# Side-chain swaps in an antibody Fv against Psb28

The target was Psb28, a photosystem II protein from Synechococcus. Its site combined a strand, an adjoining loop and a hydrophobic helix face.

Target sequence: MSKAAIQFFRGVNEPVVPDIRLTRSRDGRTGQATFRFEQPAAIAPETMGDITGMWMVDEEGEMVTREVNGKFVNGTASALEAVYSWKSEQDFERFMRFAQRYADANGLGYSQSQDSDQTEGADNQQA

Starting Fv: VH: QVQLVQSGAEVKKPGASVKVSCKASGYTFTDYFIHWVRQAPGQGLEWVGWIDPDSGNTFYAQKFRGRVTMTRDTSISTAYMELSRLRSDDTAVYYCARLIDYYIDDDDYDAPWGRGTLVTVSS VL: QAVLTQPPSVSGAPGQRVTISCTGSSSNVSIFMRVHWYQQLPGTAPKLLIYENYYRASGVPDRFSGSKSGTSASLAITGLQAEDEADYYCQSSDFITDTVVFGGGTQLTVL

Here is the predicted structure of the unmutated complex.
């Protein structure tokens, strides 16, 4: 059973769950997700130079970012940071479906914070 | 020096309207959302809504929908919040604030607040 | 509906460590949680202490720190001082709905 996962090495799930910061352009059409992994399993000194990307894998397939950087303390890698950028609402919606599945697979349930009482924004919509 | 300077205290009767101003200085007014937050006496902070000064777009908390209007005048770097059909439980200090937001390249990690405007609603 | 729950009060003696929790009542989304902490001294506007879960605002002593675990964020104050007696609020934003929510606030008493 293939559950949503993040991989720095193809086929190897990263067990450390990242913090993800979402940012967007003023018009809302583009933006990015910045992933920060503290002490991820992928950071082993002998393999860290082999990291070429971060794969976000779920039942719909995979998304990849090549913007992956090590963060160092006293010359020793302590974190990985990856940036995934979306260019359209469709790309954002695809990313959010992955994120929801990933959160569920790790017992995080993020979708519960977006209940039915959302204001329609009809008064504030496109104004 | 970033500052948000608010208009003075207001005393209103139930059913009236109040308009509070918030003049920004020390930064580019259109670069950051202005949020309005109120605090009734002895109570916590309650978010009212935001305005994007660049576009004029607004979003209001559900509780205030239909009674609040947020506007701005970019020529004088000033945001406004108007609350209508006032009730006694609208008595509160109303703050304008920049909150840390979703915009890329926010280099200012200070979230400045105005000093607040006391609005008292009494018969 | 998003609610951030804080204890109504906490207390500590000078020099001790206290923590203030901030828990989403209907949220389990820890990977997107971006929590900011504010100090409000009596009669003043709130002042930013911690942003983005972890980072101290300019001029904030390093005895203030923020952390996140699971669905909760925490503010820790070490080396407690009398001047730390204040109300403390957590605040989060919902990226999807562009809404803001504040916790109910915590009154810190220094004994």
């Amino acid at each position: 059973m293939s559950k949503a996962a993040i991989q720095f090495f193809r086929g190897v799930n990263e067990p450390v769950v990242p913090d993800i910061r979402l940012t967007r352009s003023r018009d809302g059409r583009t933006g990015q997700a910045t992933f920060r992994f503290e002490q991820p399993a992928a950071i082993a000194p002998e393999t860290m130079g082999d990291i070429t990307g971060m794969w976000m894998v779920d039942e719909e397939g995979e998304m990849v970012t090549r913007e992956v950087n090590g963060k160092f303390v006293n010359g020793t890698a302590s974190a990985l940071e990856a940036v995934y950028s979306w260019k359209s609402e469709q790309d954002f919606e695809r990313f959010m479906r992955f994120a929801q599945r990933y959160a569920d697979a790790n017992g995080l349930g993020y979708s519960q914070s977006q209940d039915s009482d959302q204001t329609e924004g009809a008064d504030n919509q496109q104004a | 020096q970033v500052q948000l300077v608010q208009s003075g205290a207001e005393v209103k009767k139930p059913g009236a309207s109040v308009k509070v101003s918030c003049k920004a200085s020390g930064y580019t007014f259109t670069d950051y959302f202005i949020h309005w937050v109120r605090q009734a006496p002895g109570q916590g902070l309650e978010w009212v809504g935001w305005i994007d000064p660049d576009s004029g777009n607004t979003f209001y908390a559900q509780k205030f929908r239909g009674r609040v209007t947020m506007t701005r005048d970019t020529s004088i770097s000033t945001a406004y919040m108007e609350l209508s059909r006032l009730r006694s439980d609208d008595t509160a200090v109303y703050y304008c604030a920049r909150l840390i937001d979703y915009y890329i390249d926010d280099d200012d990690y200070d979230a400045p607040w105005g000093r607040g405007t006391l609005v008292t609603v009494s018969s | 509906q998003a609610v951030l729950t804080q204890p109504p009060s906490v207390s500590g003696a000078p020099g001790q460590r206290v923590t203030i929790s901030c828990t989403g009542s209907s949220s389990n989304v820890s990977i997107f949680m971006r929590v900011h902490w504010y100090q409000q001294l009596p009669g003043t506007a709130p002042k930013l202490l911690i942003y983005e879960n972890y980072y101290r605002a300019s001029g904030v002593p390093d005895r203030f720190s923020g952390s996140k675990s699971g669905t909760s964020a925490s503010l820790a104050i070490t080396g407690l001082q009398a001047e730390d007696e204040a109300d403390y609020y957590c605040q989060s934003s919902d990226f999807i709905t562009d809404t803001v929510v504040f916790g109910g606030g915590t009154q810190l008493t220094v004994l």

Nothing here was made or assayed; structures and outcomes alike were computed. Numbering is sequential along each chain, and residues in contact descriptions are the target's unless marked heavy-chain or light-chain.

## Round 1: heavy-chain N57R + light-chain I96R

Heavy-chain N57 had no lasting contact, while light-chain I96 lay against F92 and M96. With these swaps, predicted affinity rose slightly, making this the running best. Heavy-chain R57 grazed R26 and D27. Light-chain R96 kept M96 and formed a salt bridge with E93, though either arginine could have helped.

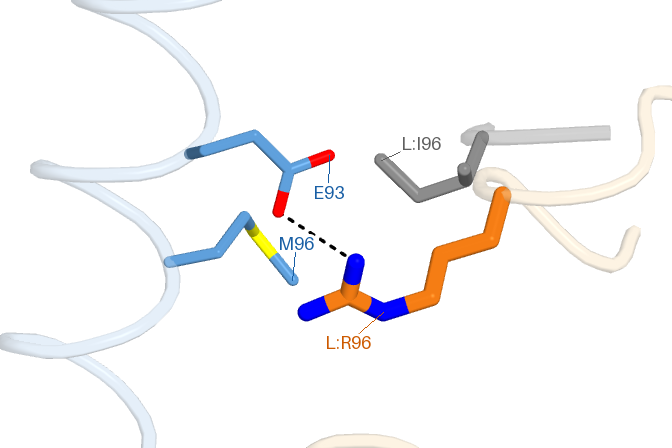
Light-chain I96R beside target E93 and M96, with the old side chain gray, the new one orange and target residues blue. These views use one predicted model apiece and draw its polar contacts as dashes; the text follows the consensus of the predictions, so the two can differ.

## Round 2: heavy-chain D31E + light-chain D98E

Heavy-chain D31 hydrogen-bonded to R26 through its backbone, and light-chain D98 brushed R24. Essentially no effect on affinity was expected, so neither swap was kept. The backbone bond survived, and light-chain E98 formed a salt bridge with R24 to no apparent benefit.

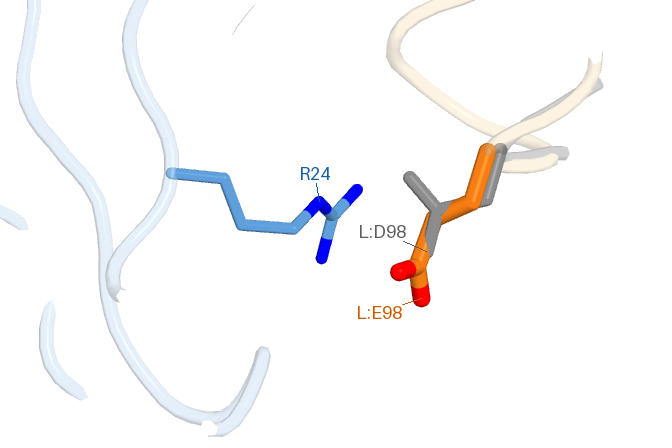
Light-chain D98E beside target R24.

## Round 3: heavy-chain R57Y + light-chain V29L

Heavy-chain R57 grazed R26 and D27; light-chain V29 skimmed M96, A99 and Q100. With both swaps installed, the binder was predicted to be inferior. The tyrosine found no steady partner, while the leucine met A99, G109 and Y110. Removing positive charge near D27 or adding bulk against the helix may have hurt.

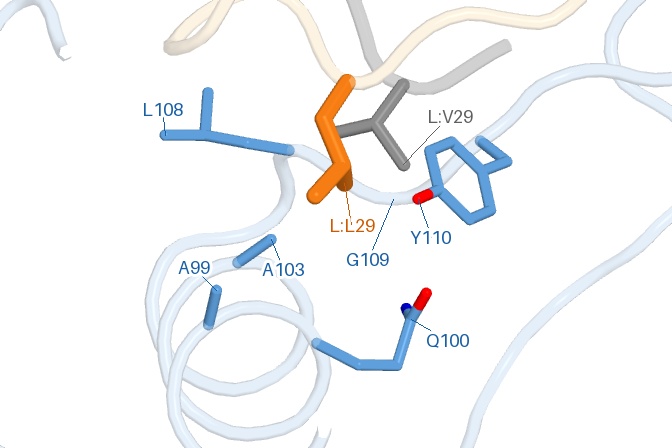
Light-chain V29L near target A99, G109 and Y110.

## Round 4: heavy-chain R57N + I104Y

Heavy-chain R57 bordered R26 and D27, and heavy-chain I104 rested on T23. Placed in the running best, the swaps left modelled binding about where it was and were dropped. The asparagine met Q126 in the target's tail, while the tyrosine only brushed T23.

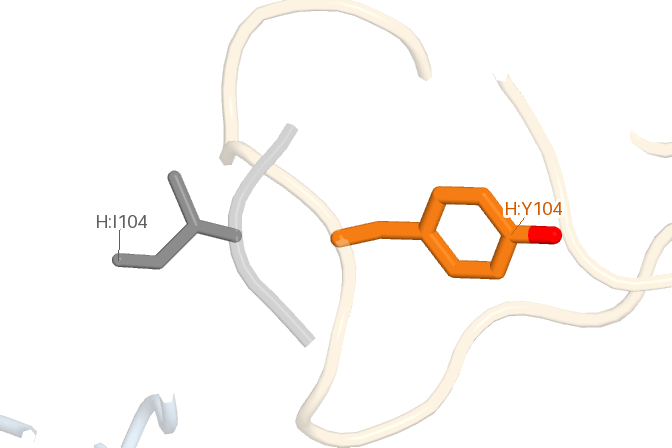
Heavy-chain I104Y, with no target residue close enough to draw.

## Round 5: heavy-chain Y103V

Heavy-chain Y103 lay across R24, S25 and R26. Valine yielded a binder computed to match the running best and was not adopted. It held only R26, suggesting that the ring's wider coverage was dispensable.

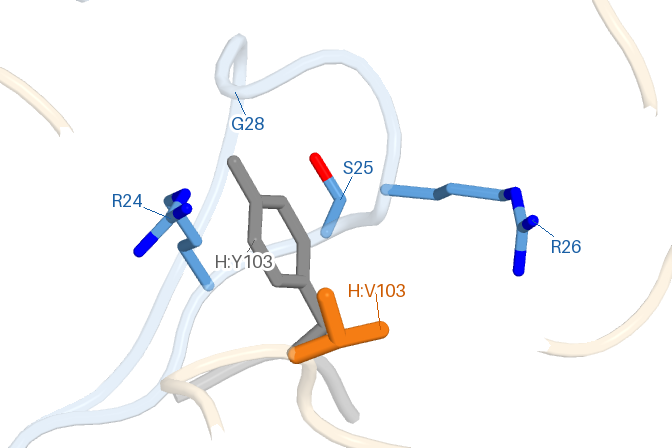
Heavy-chain Y103V beside target R24, S25, R26 and G28.

## Round 6: light-chain F95I

Light-chain F95 nestled among L22, T23, R24, W86 and F92, its backbone bonded to R24. After the swap, predicted affinity held, and the running best stood. Isoleucine kept all of these but T23, so a branched hydrophobe apparently could replace the ring.

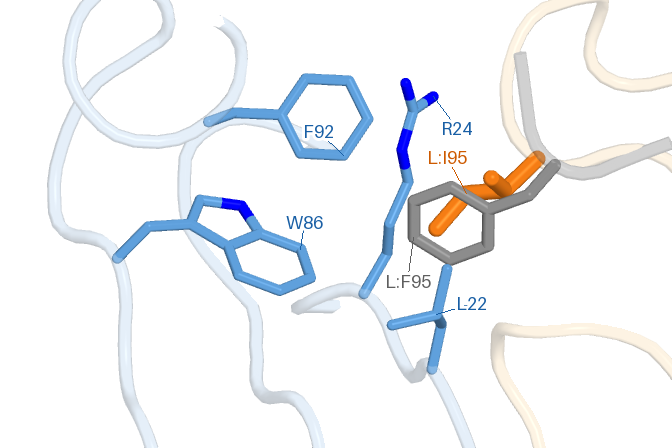
Light-chain F95I among target L22, R24, W86 and F92.

## Round 7: light-chain R96I

Light-chain R96 paired with E93 and leaned on M96. The expected effect of reverting it was detrimental. Isoleucine lost the salt bridge and scarcely reached M96, suggesting that a long, charged side chain better suited this edge of the hydrophobic patch.

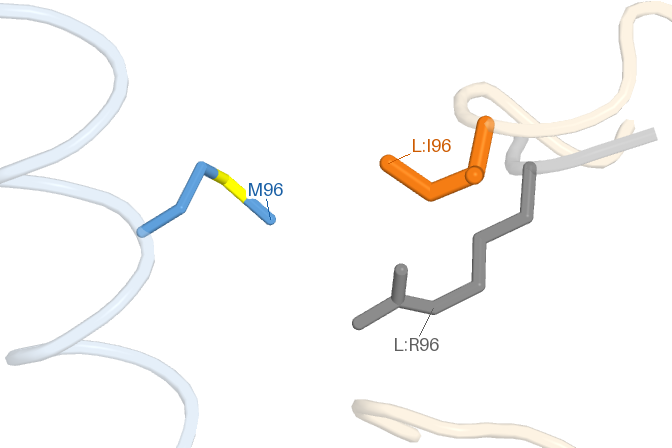
Light-chain R96I beside target M96.

## Round 8: light-chain V29I + S30A + F95I

Light-chain V29 skimmed the helix, light-chain S30 bonded to the L108 backbone, and light-chain F95 filled the patch around W86. With all three replaced, the binder was predicted to be equivalent and was set aside. Light-chain I29 met Q100, the alanine touched L108, and light-chain I95 retained L22, R24 and W86.

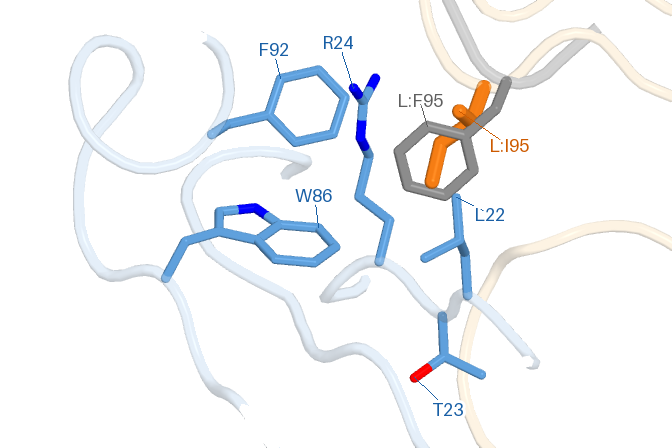
Light-chain F95I among target L22, T23, R24, W86 and F92.

## Round 9: heavy-chain Y103T + light-chain F95Q

Heavy-chain Y103 covered R24 through R26, and light-chain F95 reached from the strand to W86 and F92. The pair shifted computed binding unfavorably. Threonine kept only R26. Glutamine held only L22, adding a bond to its backbone. Lost hydrophobic packing was a plausible cause, though neither swap was tried alone.

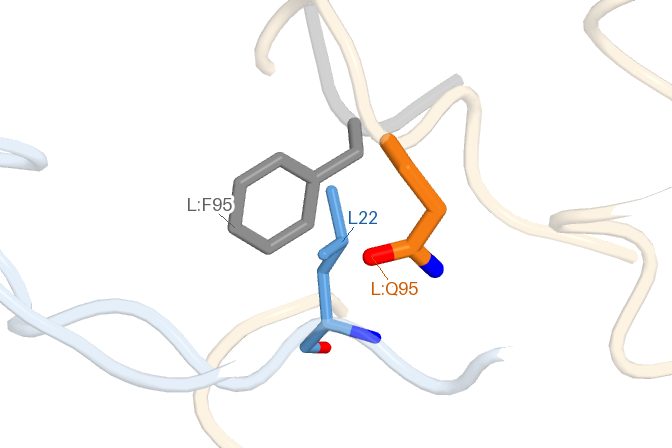
Light-chain F95Q beside target L22.

## Round 10: light-chain F32I + R34N + R96E

Light-chain F32 contacted target I20, L22, F95, M96 and A99. Light-chain R34 engaged D19, I20 and R21, and light-chain R96 paired with E93. The swaps yielded a binder modelled as level with the running best, which stayed. The isoleucine lost steady contact, the asparagine touched R21 and the glutamate met F92. Relieved repulsion near R21 may have compensated, but the contacts did not explain why losing two salt bridges cost so little.

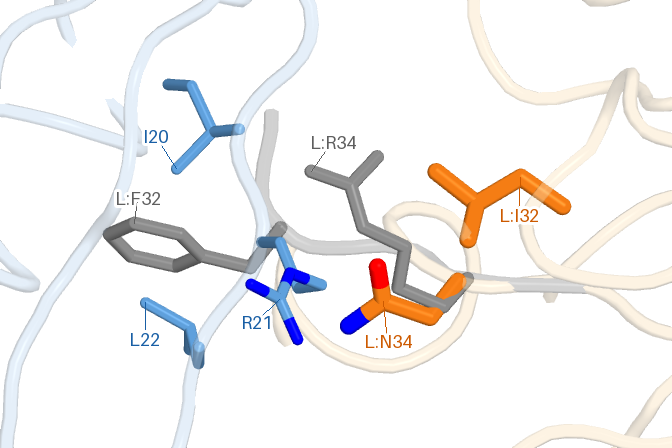
Light-chain F32I + R34N near target I20, R21 and L22.

## Round 11: heavy-chain Y32K

Heavy-chain Y32 made glancing contact with R26. Predicted affinity held after the swap, which was not kept. Lysine was equally peripheral, probably explaining the indifference.

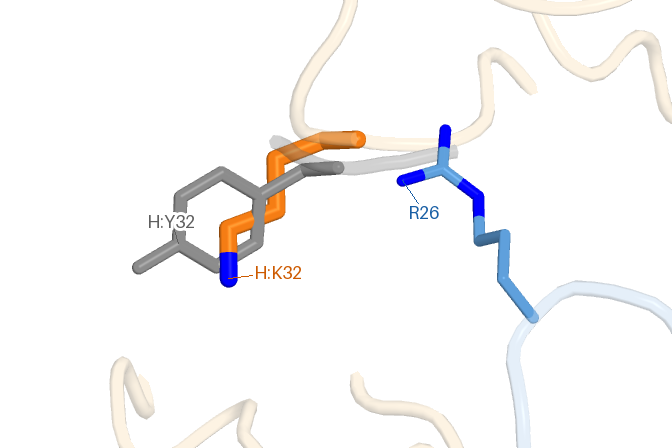
Heavy-chain Y32K near target R26.

## Round 12: light-chain F95L

Light-chain F95 touched L22, T23, R24, W86 and F92. Leucine's computed effect on affinity was detrimental. It kept only L22 and the backbone bond to R24. Since isoleucine had reached W86, shape seemed to matter beyond hydrophobicity.

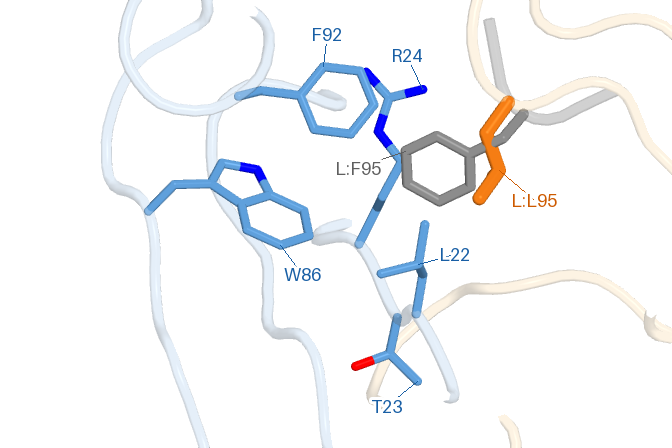
Light-chain F95L with target L22, T23, R24, W86 and F92.

## Round 13: heavy-chain R57N + I104Y + light-chain R96I

Heavy-chain R57 grazed R26 and D27, heavy-chain I104 touched T23, and light-chain R96 engaged E93 and M96. With these swaps installed, the binder was expected to be inferior. The asparagine had no stable partner, the tyrosine made only faint contacts, and the isoleucine kept M96 without the salt bridge. Rounds 4 and 7 pointed to the light-chain reversion as the likely cause.

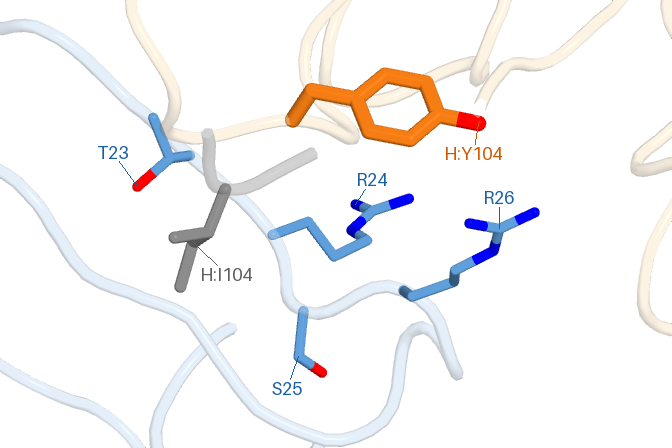
Heavy-chain I104Y near target T23, R24, S25 and R26.

## Round 14: light-chain F32L

Light-chain F32 sat against target I20, L22, F95, M96 and A99. Leucine shifted predicted binding favorably by a large margin, giving a new running best. It touched the same five residues, so contacts alone did not explain the gain. Perhaps it fitted between strand and helix more comfortably than a rigid ring or a beta-branched isoleucine.

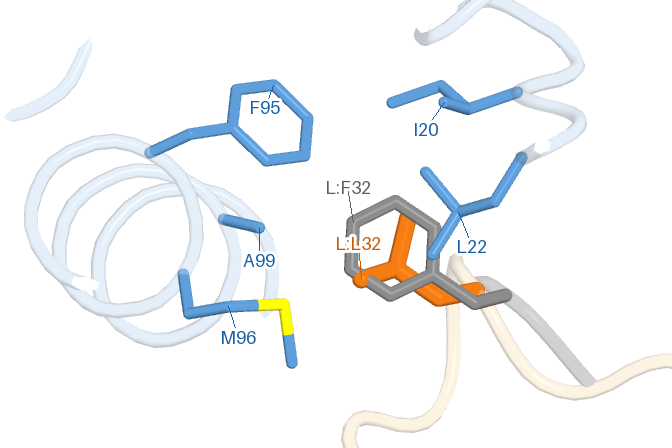
Light-chain F32L among target I20, L22, F95, M96 and A99.

## Round 15: heavy-chain I104R + light-chain V29I + F95I

Heavy-chain I104 now only brushed T23, light-chain V29 rested on A99, and light-chain F95 occupied its usual patch. The swaps yielded a binder predicted to be tighter, and all were kept. The arginine's backbone bonded to R21, light-chain I29 added Q100, and light-chain I95 traded T23 for M96. Broader helix coverage may have helped, but the pose moved and no single swap could be credited.

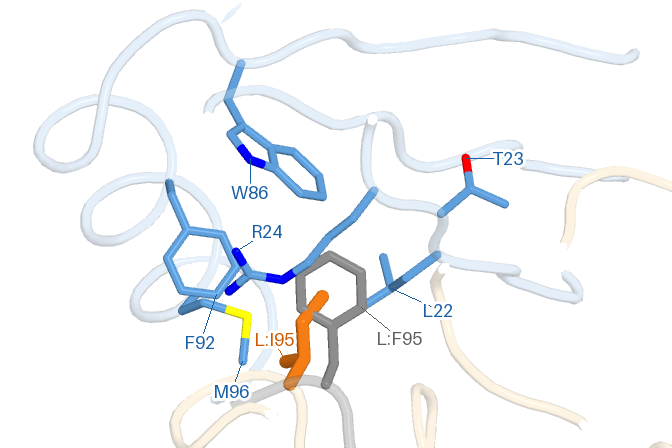
Light-chain F95I among target L22, T23, R24, W86, F92 and M96.

## What this target wants from a binder

The overall best came from round 15 and was predicted to bind far better than the start. It carried heavy-chain N57R + I104R and light-chain V29I + F32L + F95I + I96R.

Final Fv: VH: QVQLVQSGAEVKKPGASVKVSCKASGYTFTDYFIHWVRQAPGQGLEWVGWIDPDSGRTFYAQKFRGRVTMTRDTSISTAYMELSRLRSDDTAVYYCARLIDYYRDDDDYDAPWGRGTLVTVSS VL: QAVLTQPPSVSGAPGQRVTISCTGSSSNISILMRVHWYQQLPGTAPKLLIYENYYRASGVPDRFSGSKSGTSASLAITGLQAEDEADYYCQSSDIRTDTVVFGGGTQLTVL

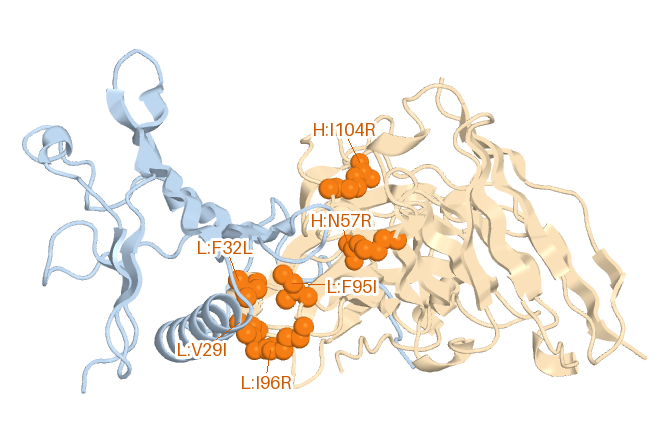
The final complex, with the target pale blue, the binder pale orange and changed side chains as orange spheres.

The predictions favored well-fitted hydrophobes between strand and helix: leucine at light-chain 32, the clearest single gain, and isoleucine or phenylalanine at light-chain 95. They preferred arginine to isoleucine at light-chain 96, although its E93 salt bridge was absent from the final model. On the polar side, the final design retained the salt bridge from heavy-chain D52 to R26 and backbone bonds to R24.

They disfavored leucine at light-chain 95 and, less certainly, glutamine there or heavy-chain R57Y combined with light-chain V29L. Contacts with the target's tail appeared in better, equal and worse designs alike, making them a poor guide.